The target is a DUF4145 domain-containing protein from Pseudomonadota.

Target sequence: MKPKDLVLTNYNDMVTMFHQESDRGAAVLAGSYVENLLGSYLVYCMEDKSLKEKVFSSNGPLSSFSQRIEIAQAFGHIDKKTANKLDLIRKIRNHFAHHPFDASFEDSPVKDWANNLFSLMDWRDEQGLIKLSMTPRVSYLISCGYFSALTHIKMEEARP

Starting minibinder sequence: MKTVRVRVPNTKKTRTFAEHLMMGLYIDLYFPIKELYREPDEDDENYIILTVKINGSEAQKEALQKALQKTMDDIAYGRYN

The two are predicted to dock like this:
């Protein structure tokens, strides 16, 4: 999927829709939103933007979510911790896309992947990590929102 | 009703992130939000106050306070990637 220039308020419209979606619908839409936004950020990072159509084409080096994560990390646009979290988002999105029956945030492997997604906010109290209960679905959607916000910030930093 | 207030530098980055947070999935899903807004700090316009009113326990308020403050500080001071 080719990246699109996403405006900040489009995410809020998507969030409203996500609350009404099935687990599969929410996972695929939110994960694809992150994938698309990461692609848009990489366009901002490209020195020769005339190659945009070629590199994002179906056989291009930035056509997939995993390729975008790898290239972003390889060129120092995101660190290893961020790349690992984005890869969990990718795995969850792909799992729901490829399992149209009975895929659930409450079942392995999705539950395990989502439990390894924690907000970069790190909900902590004096006694340890993650004080507040979060379902695997909530953890996934919050992570998608967090990385969407960070990617918008990074795009703004990359604009003259 | 519990009130969480977070004070951070008034920059494009912090305003952009706060807008996502204020209007996004995170706050509405996790706590029953009653009010969410930002305003300039009355003592220093180079700062903003992010205010979140929730229906929750004192422990939930304290956890949210710490998490939001840490996240907004990380955004403000570039401690992200």
């Amino acid at each position: 999927m080719k990246p699109k220039d996403l405006v900040l308020t489009n995410y809020n419209d998507m969030v409203t829709m996500f609350h009404q979606e099935s687990d599969r619908g929410a996972a695929v839409l939110a994960g694809s939103y992150v994938e698309n936004l990461l692609g848009s950020y990489l366009v901002y990072c490209m020195e020769d933007k005339s190659l945009k159509e070629k590199v994002f084409s179906s056989n291009g080096p930035l056509s997939s979510f995993s390729q975008r994560i790898e290239i972003a990390q390889a060129f120092g646009h995101i660190d290893k911790k961020t790349a690992n979290k984005l890869d969990l988002i990718r795995k969850i999105r792909n799992h729901f896309a490829h399992h149209p029956f009975d895929a659930s945030f409450e079942d392995s492997p999705v539950k395990d992947w989502a439990n390894n997604l924690f907000s970069l906010m790190d909900w902590r109290d004096e006694q340890g990590l993650i004080k507040l209960s979060m379902t695997p679905r909530v953890s996934y959607l919050i992570s998608c929102g967090y990385f969407s916000a960070l990617t918008h910030i990074k795009m703004e930093e990359a604009r003259p | 009703m519990k009130t969480v207030r977070v004070r951070v530098p008034n920059t494009k980055k912090t305003r952009t992130f706060a807008e996502h947070l204020m209007m996004g999935l995170y706050i509405d899903l996790y706590f029953p939000i009653k009010e969410l807004y930002r305003e300039p700090d009355e003592d220093d316009e180079n700062y903003i106050i992010l205010t979140v009113k929730i229906n929750g326990s004192e422990a939930q308020k304290e956890a949210l306070q710490k998490a939001l403050q840490k996240t907004m500080d990380d955004i403000a001071y570039g401690r992200y990637n």

All structures and outcomes described here are computational predictions, not laboratory measurements.

The substitution G24→L replaces a glycine in helix 1 of the binder that only grazes target V15. In the model, this variant looks like neither a better nor a worse binder than the starting design, which remains the parent sequence. L24 rests against target G145, but the binder shifts and its Y30 and A63 leave target L132, which may cancel the benefit.

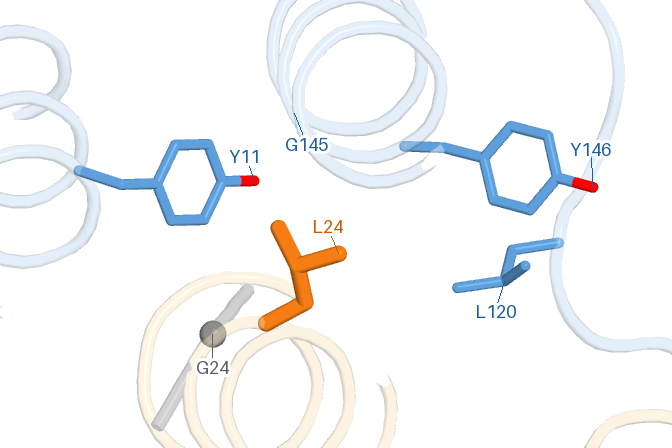
G24→L near target Y11, L120, G145 and Y146 (blue), with the old residue (gray) overlaid on the pose of the new one (orange). In every panel, a dashed line is a polar contact in that particular model; only those that persist from model to model count as bonds in the text.

L21→F enlarges a helix 1 leucine that has no consistent contact with the target. The variant shows a predicted gain in affinity and becomes the parent sequence. F21 lies against target G145 and Y146, suggesting that the ring fills space left open by the glycine while reaching the neighbouring tyrosine.

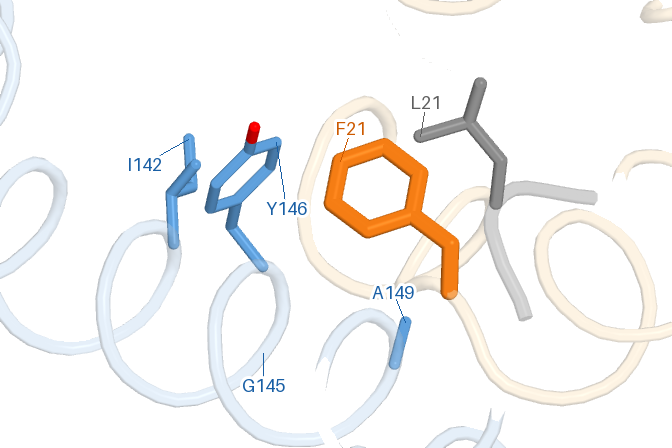
L21→F beside target I142, G145, Y146 and A149.

In binder helix 2, T71→I replaces a threonine that also lacks a regular partner. Predicted binding is stronger, and the substitution is carried forward. I71 meets target F118 and Y146, an aromatic surface that probably suits a hydrocarbon side chain better than a hydroxyl group.

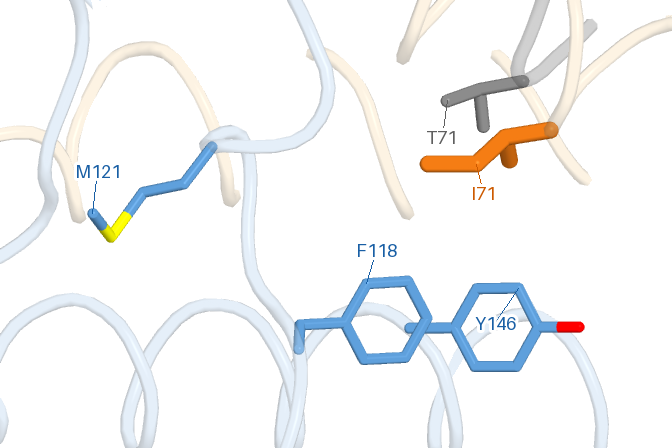
T71→I beside target F118, M121 and Y146.

G24→L is next made alongside F21 and I71, where the glycine lightly brushes target N12 and V15. Our calculations indicate that it disfavors complex formation, so glycine stays. L24 again contacts target G145; because binder F21 now occupies that surface, crowding could explain why a previously neutral substitution carries a cost.

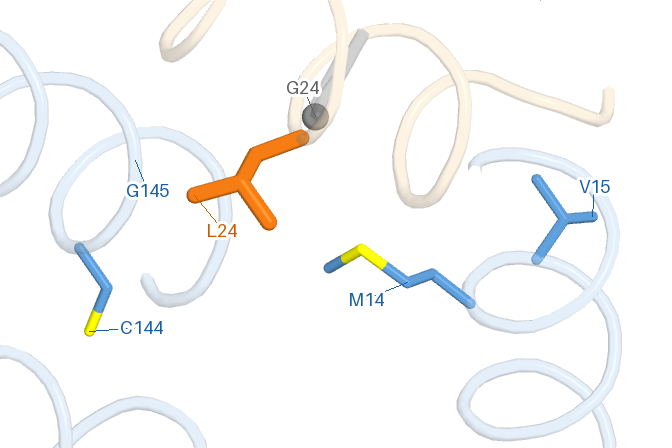
G24→L beside target M14, V15, C144 and G145.

F21→I/I71→V shrinks two binder residues, the first touching target I142, G145 and Y146, the second F118 and Y146. This variant is predicted to be a far worse binder than the parent sequence and is set aside. It cannot be placed reliably on the target, so its contacts are unknown. Poorer coverage of target Y146 is plausible, although the two effects cannot be separated.

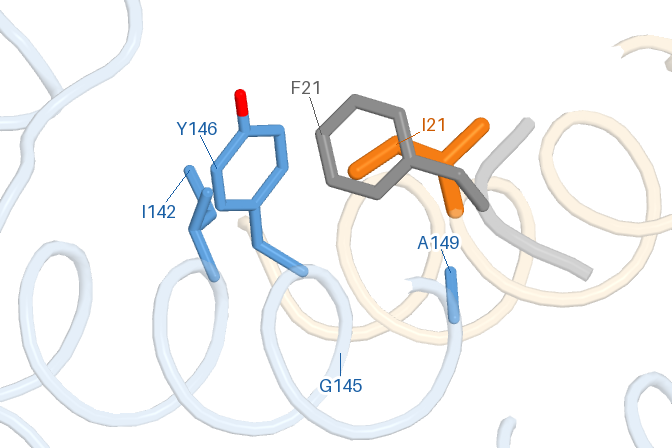
F21→I with target I142, G145, Y146 and A149.

F21→L/F31→M exchanges the same helix 1 ring, together with a loop phenylalanine that contacts target L132. The result is a large computed loss in affinity, and neither substitution is kept. M31 still reaches L132, whereas L21 has no stable partner, and binder F17 and L25 lose target L150 and I142, respectively. The earlier comparison of leucine and phenylalanine implicates position 21, though M31 may contribute.

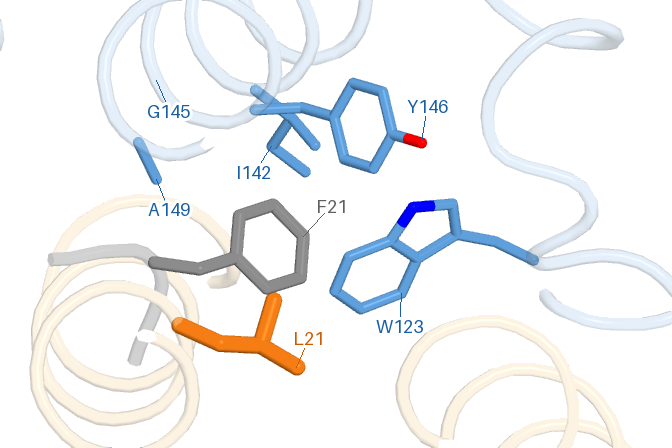
F21→L with target W123, I142, G145, Y146 and A149.

K12→Y alters a helix 1 lysine in marginal contact with target E156. Modelled binding is weaker, and the lysine is retained. Y12 leans on E156 and binder K13 gains a salt bridge to target E157, but binder F17 loses target L150. A positive charge probably suits this acidic patch better than a ring does.

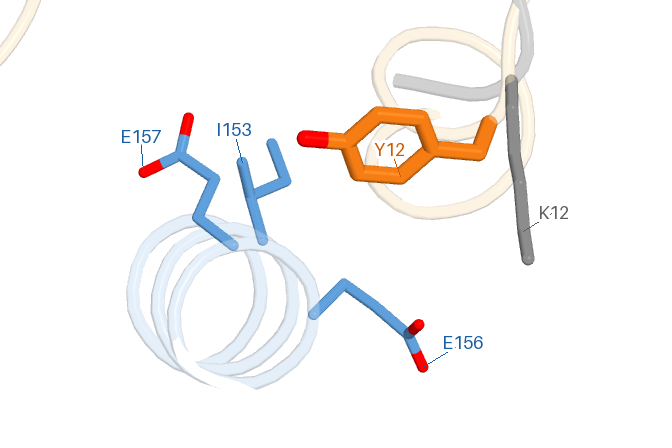
K12→Y beside target I153, E156 and E157.

L25→I changes the branching of a helix 1 side chain that rests on target I142. The calculations indicate a neutral effect on complex formation, leaving the parent sequence unchanged. The binder repositions so that I25 only skims target Y11. Binder Y26 takes over the I142 contact, perhaps compensating, while the backbone of binder I27 loses its hydrogen bond to target H19.

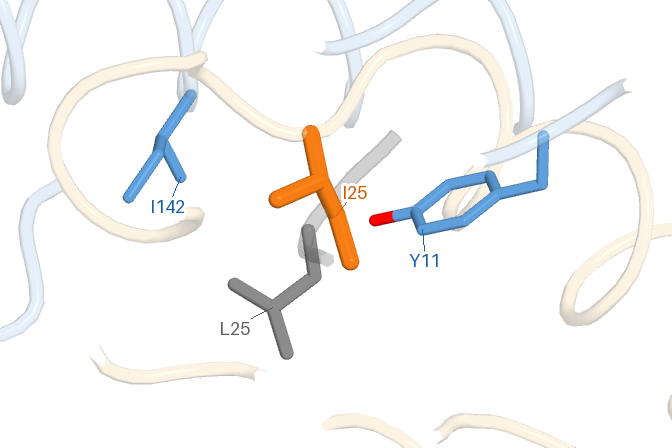
L25→I with target Y11 and I142.

D28→A/K66→R replaces a helix 1 aspartate that hydrogen-bonds to target H19 and touches L141, plus a helix 2 lysine without persistent contacts. In the model, this variant looks like a far better binder, and both substitutions enter the parent sequence. A28 sits against target L141 and I142, while R66 merely grazes target R124. The pose adjusts: binder I27 leaves H19, binder M23 gains target Y11 and M14, and binder Y26 gains target V15. Removing a charge from a hydrophobic surface plausibly outweighs the lost hydrogen bonds, but neither substitution is tested alone.

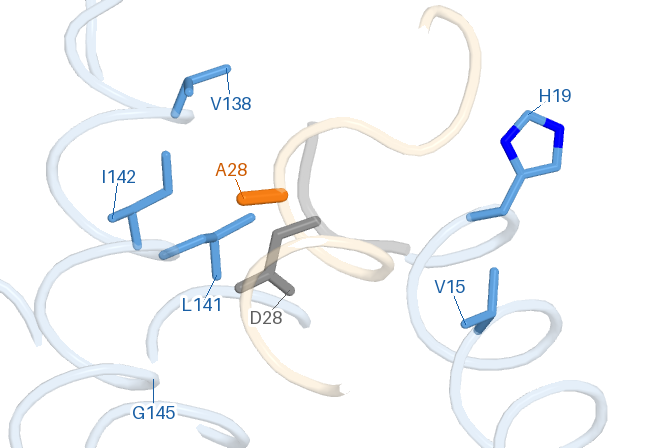
D28→A among target V15, H19, V138, L141, I142 and G145.

E19→R reverses the charge of a helix 1 residue that scarcely reaches target Y11. The variant shows a predicted loss in affinity and is dropped. R19 is equally peripheral, so its own contacts do not explain the result. The binder does move, however, separating its F31 from target H19 and its A63 from target L132.

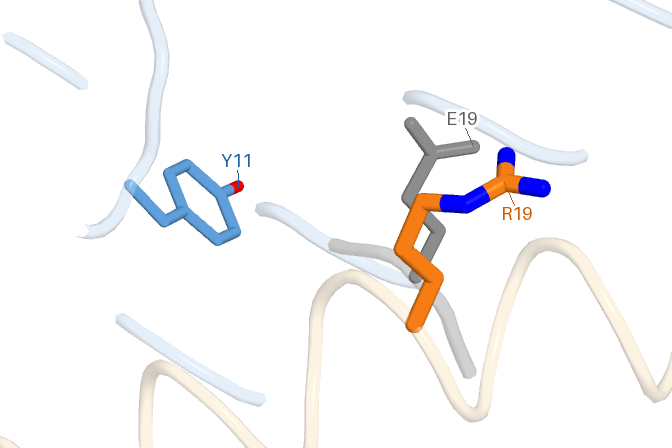
E19→R beside target Y11.

A28→M/E35→V changes the binder alanine lying against target L141 and I142, and a strand 2 glutamate with no lasting contact. Binding is predicted to be much weaker, and the parent sequence stands. M28 touches target V15 and L141, while V35 remains unengaged. In the altered pose, binder M23 loses target M14, and binder Y30 loses target V15 and H19. The longer methionine may wedge the surfaces apart, although an effect of V35 cannot be excluded.

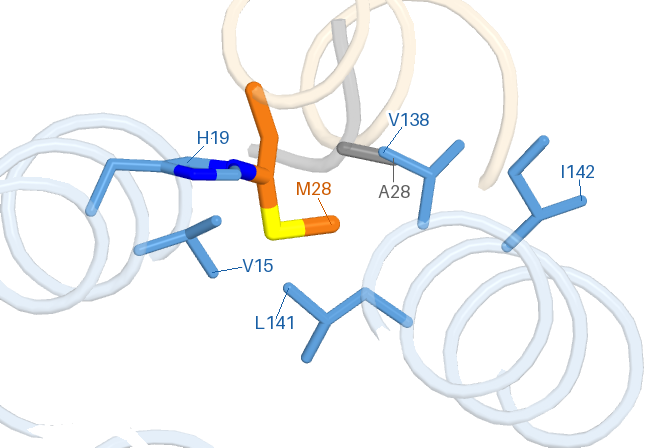
A28→M among target V15, H19, V138, L141 and I142.

A63→M lengthens a helix 2 residue that contacts target W123 and L132. Our calculations find it neutral toward complex formation, and it is not adopted. M63 makes only glancing contact with target L120 and M121, so the extra length apparently adds little useful packing.

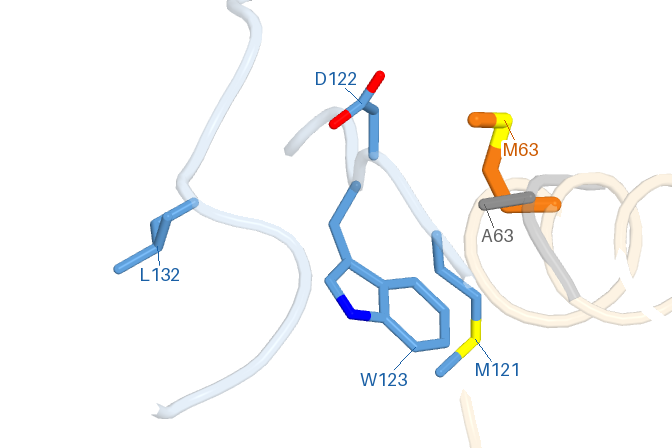
A63→M near target M121, D122, W123 and L132.

N81→S shortens the binder's terminal residue, which touches target I78 and D79, hydrogen-bonds to K154, and bonds through its backbone to D79 and T82. The variant is predicted to bind neither better nor worse than the parent sequence, which keeps asparagine. S81 preserves the backbone pairing with D79 and adds a hydrogen bond to that residue, possibly offsetting the lost interactions.

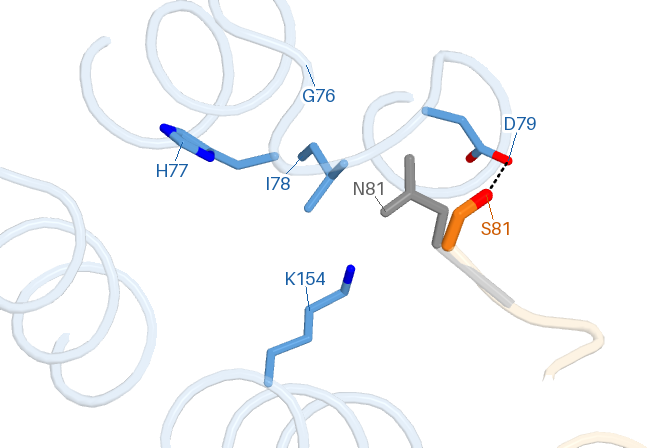
N81→S beside target G76, H77, I78, D79 and K154.

E39→R/A63→I replaces a strand 2 glutamate that brushes target P3, along with the alanine facing target W123 and L132. Computed affinity is essentially unchanged, and neither substitution is retained. R39 finds no steady partner, and I63 keeps only W123. As with methionine, added bulk at position 63 seems to offer no advantage.

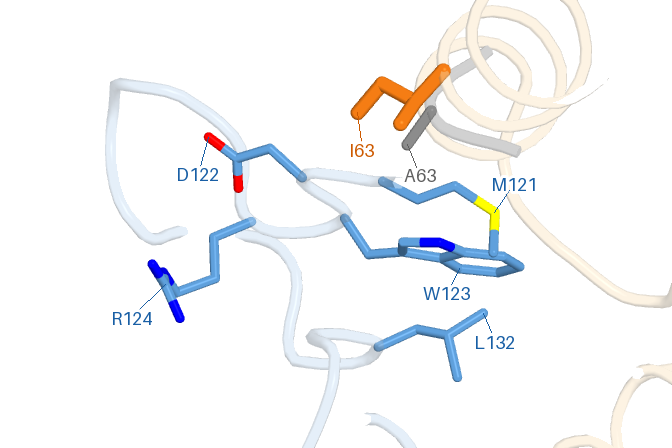
A63→I near target M121, D122, W123, R124 and L132.

L29→F enlarges a binder loop residue resting on target V138. Predicted binding is weaker, so leucine stays. F29 reaches target L132, V138 and I142, but the binder shifts and its F31 loses target H19. Accommodating the ring may cost more than its added contacts return.

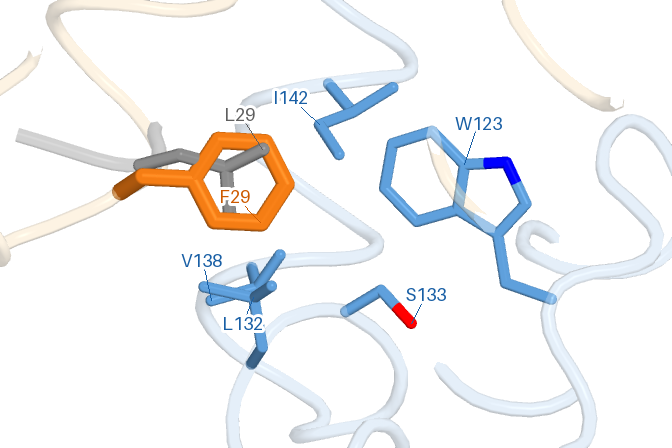
L29→F among target W123, L132, S133, V138 and I142.

The best design of the series carries L21→F/D28→A/K66→R/T71→I and is predicted to bind far better than the starting design, with a confidently modelled interface.

Final sequence: MKTVRVRVPNTKKTRTFAEHFMMGLYIALYFPIKELYREPDEDDENYIILTVKINGSEAQKEALQRALQKIMDDIAYGRYN

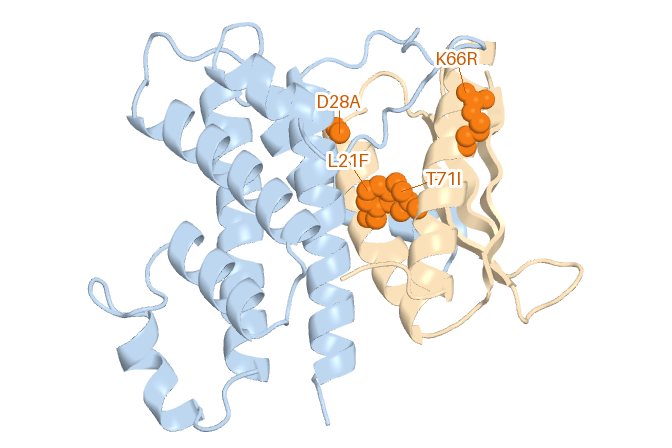
The final complex, with the target in pale blue, the binder in pale orange and the side chains that differ from the start as orange spheres.

Against this target, the predictions favor a closely fitted hydrophobic interface built around target Y146. The clearest preferences are an aromatic ring at binder position 21, covering target I142, G145 and Y146, and a branched nonpolar residue such as isoleucine at 71, against target F118, L120 and Y146. Binder F17, I75 and Y80 extend this surface to target I153, while binder M23, Y26, I27 and Y30 cover the target helix bearing Y11 and V15. A small, uncharged residue appears preferable at binder position 28, facing target L141 and I142, although that evidence comes from paired substitutions.

At the edges, the predictions favor lysine at binder position 12, opposite target E156, and accept asparagine or serine at 81, where the backbone pairs with target D79. They argue against shrinking position 21, placing arginine at 19, or adding bulk at 24, 29 and probably 28; larger residues at 63 are tolerated without benefit. A new contact is best judged together with the contacts it displaces elsewhere.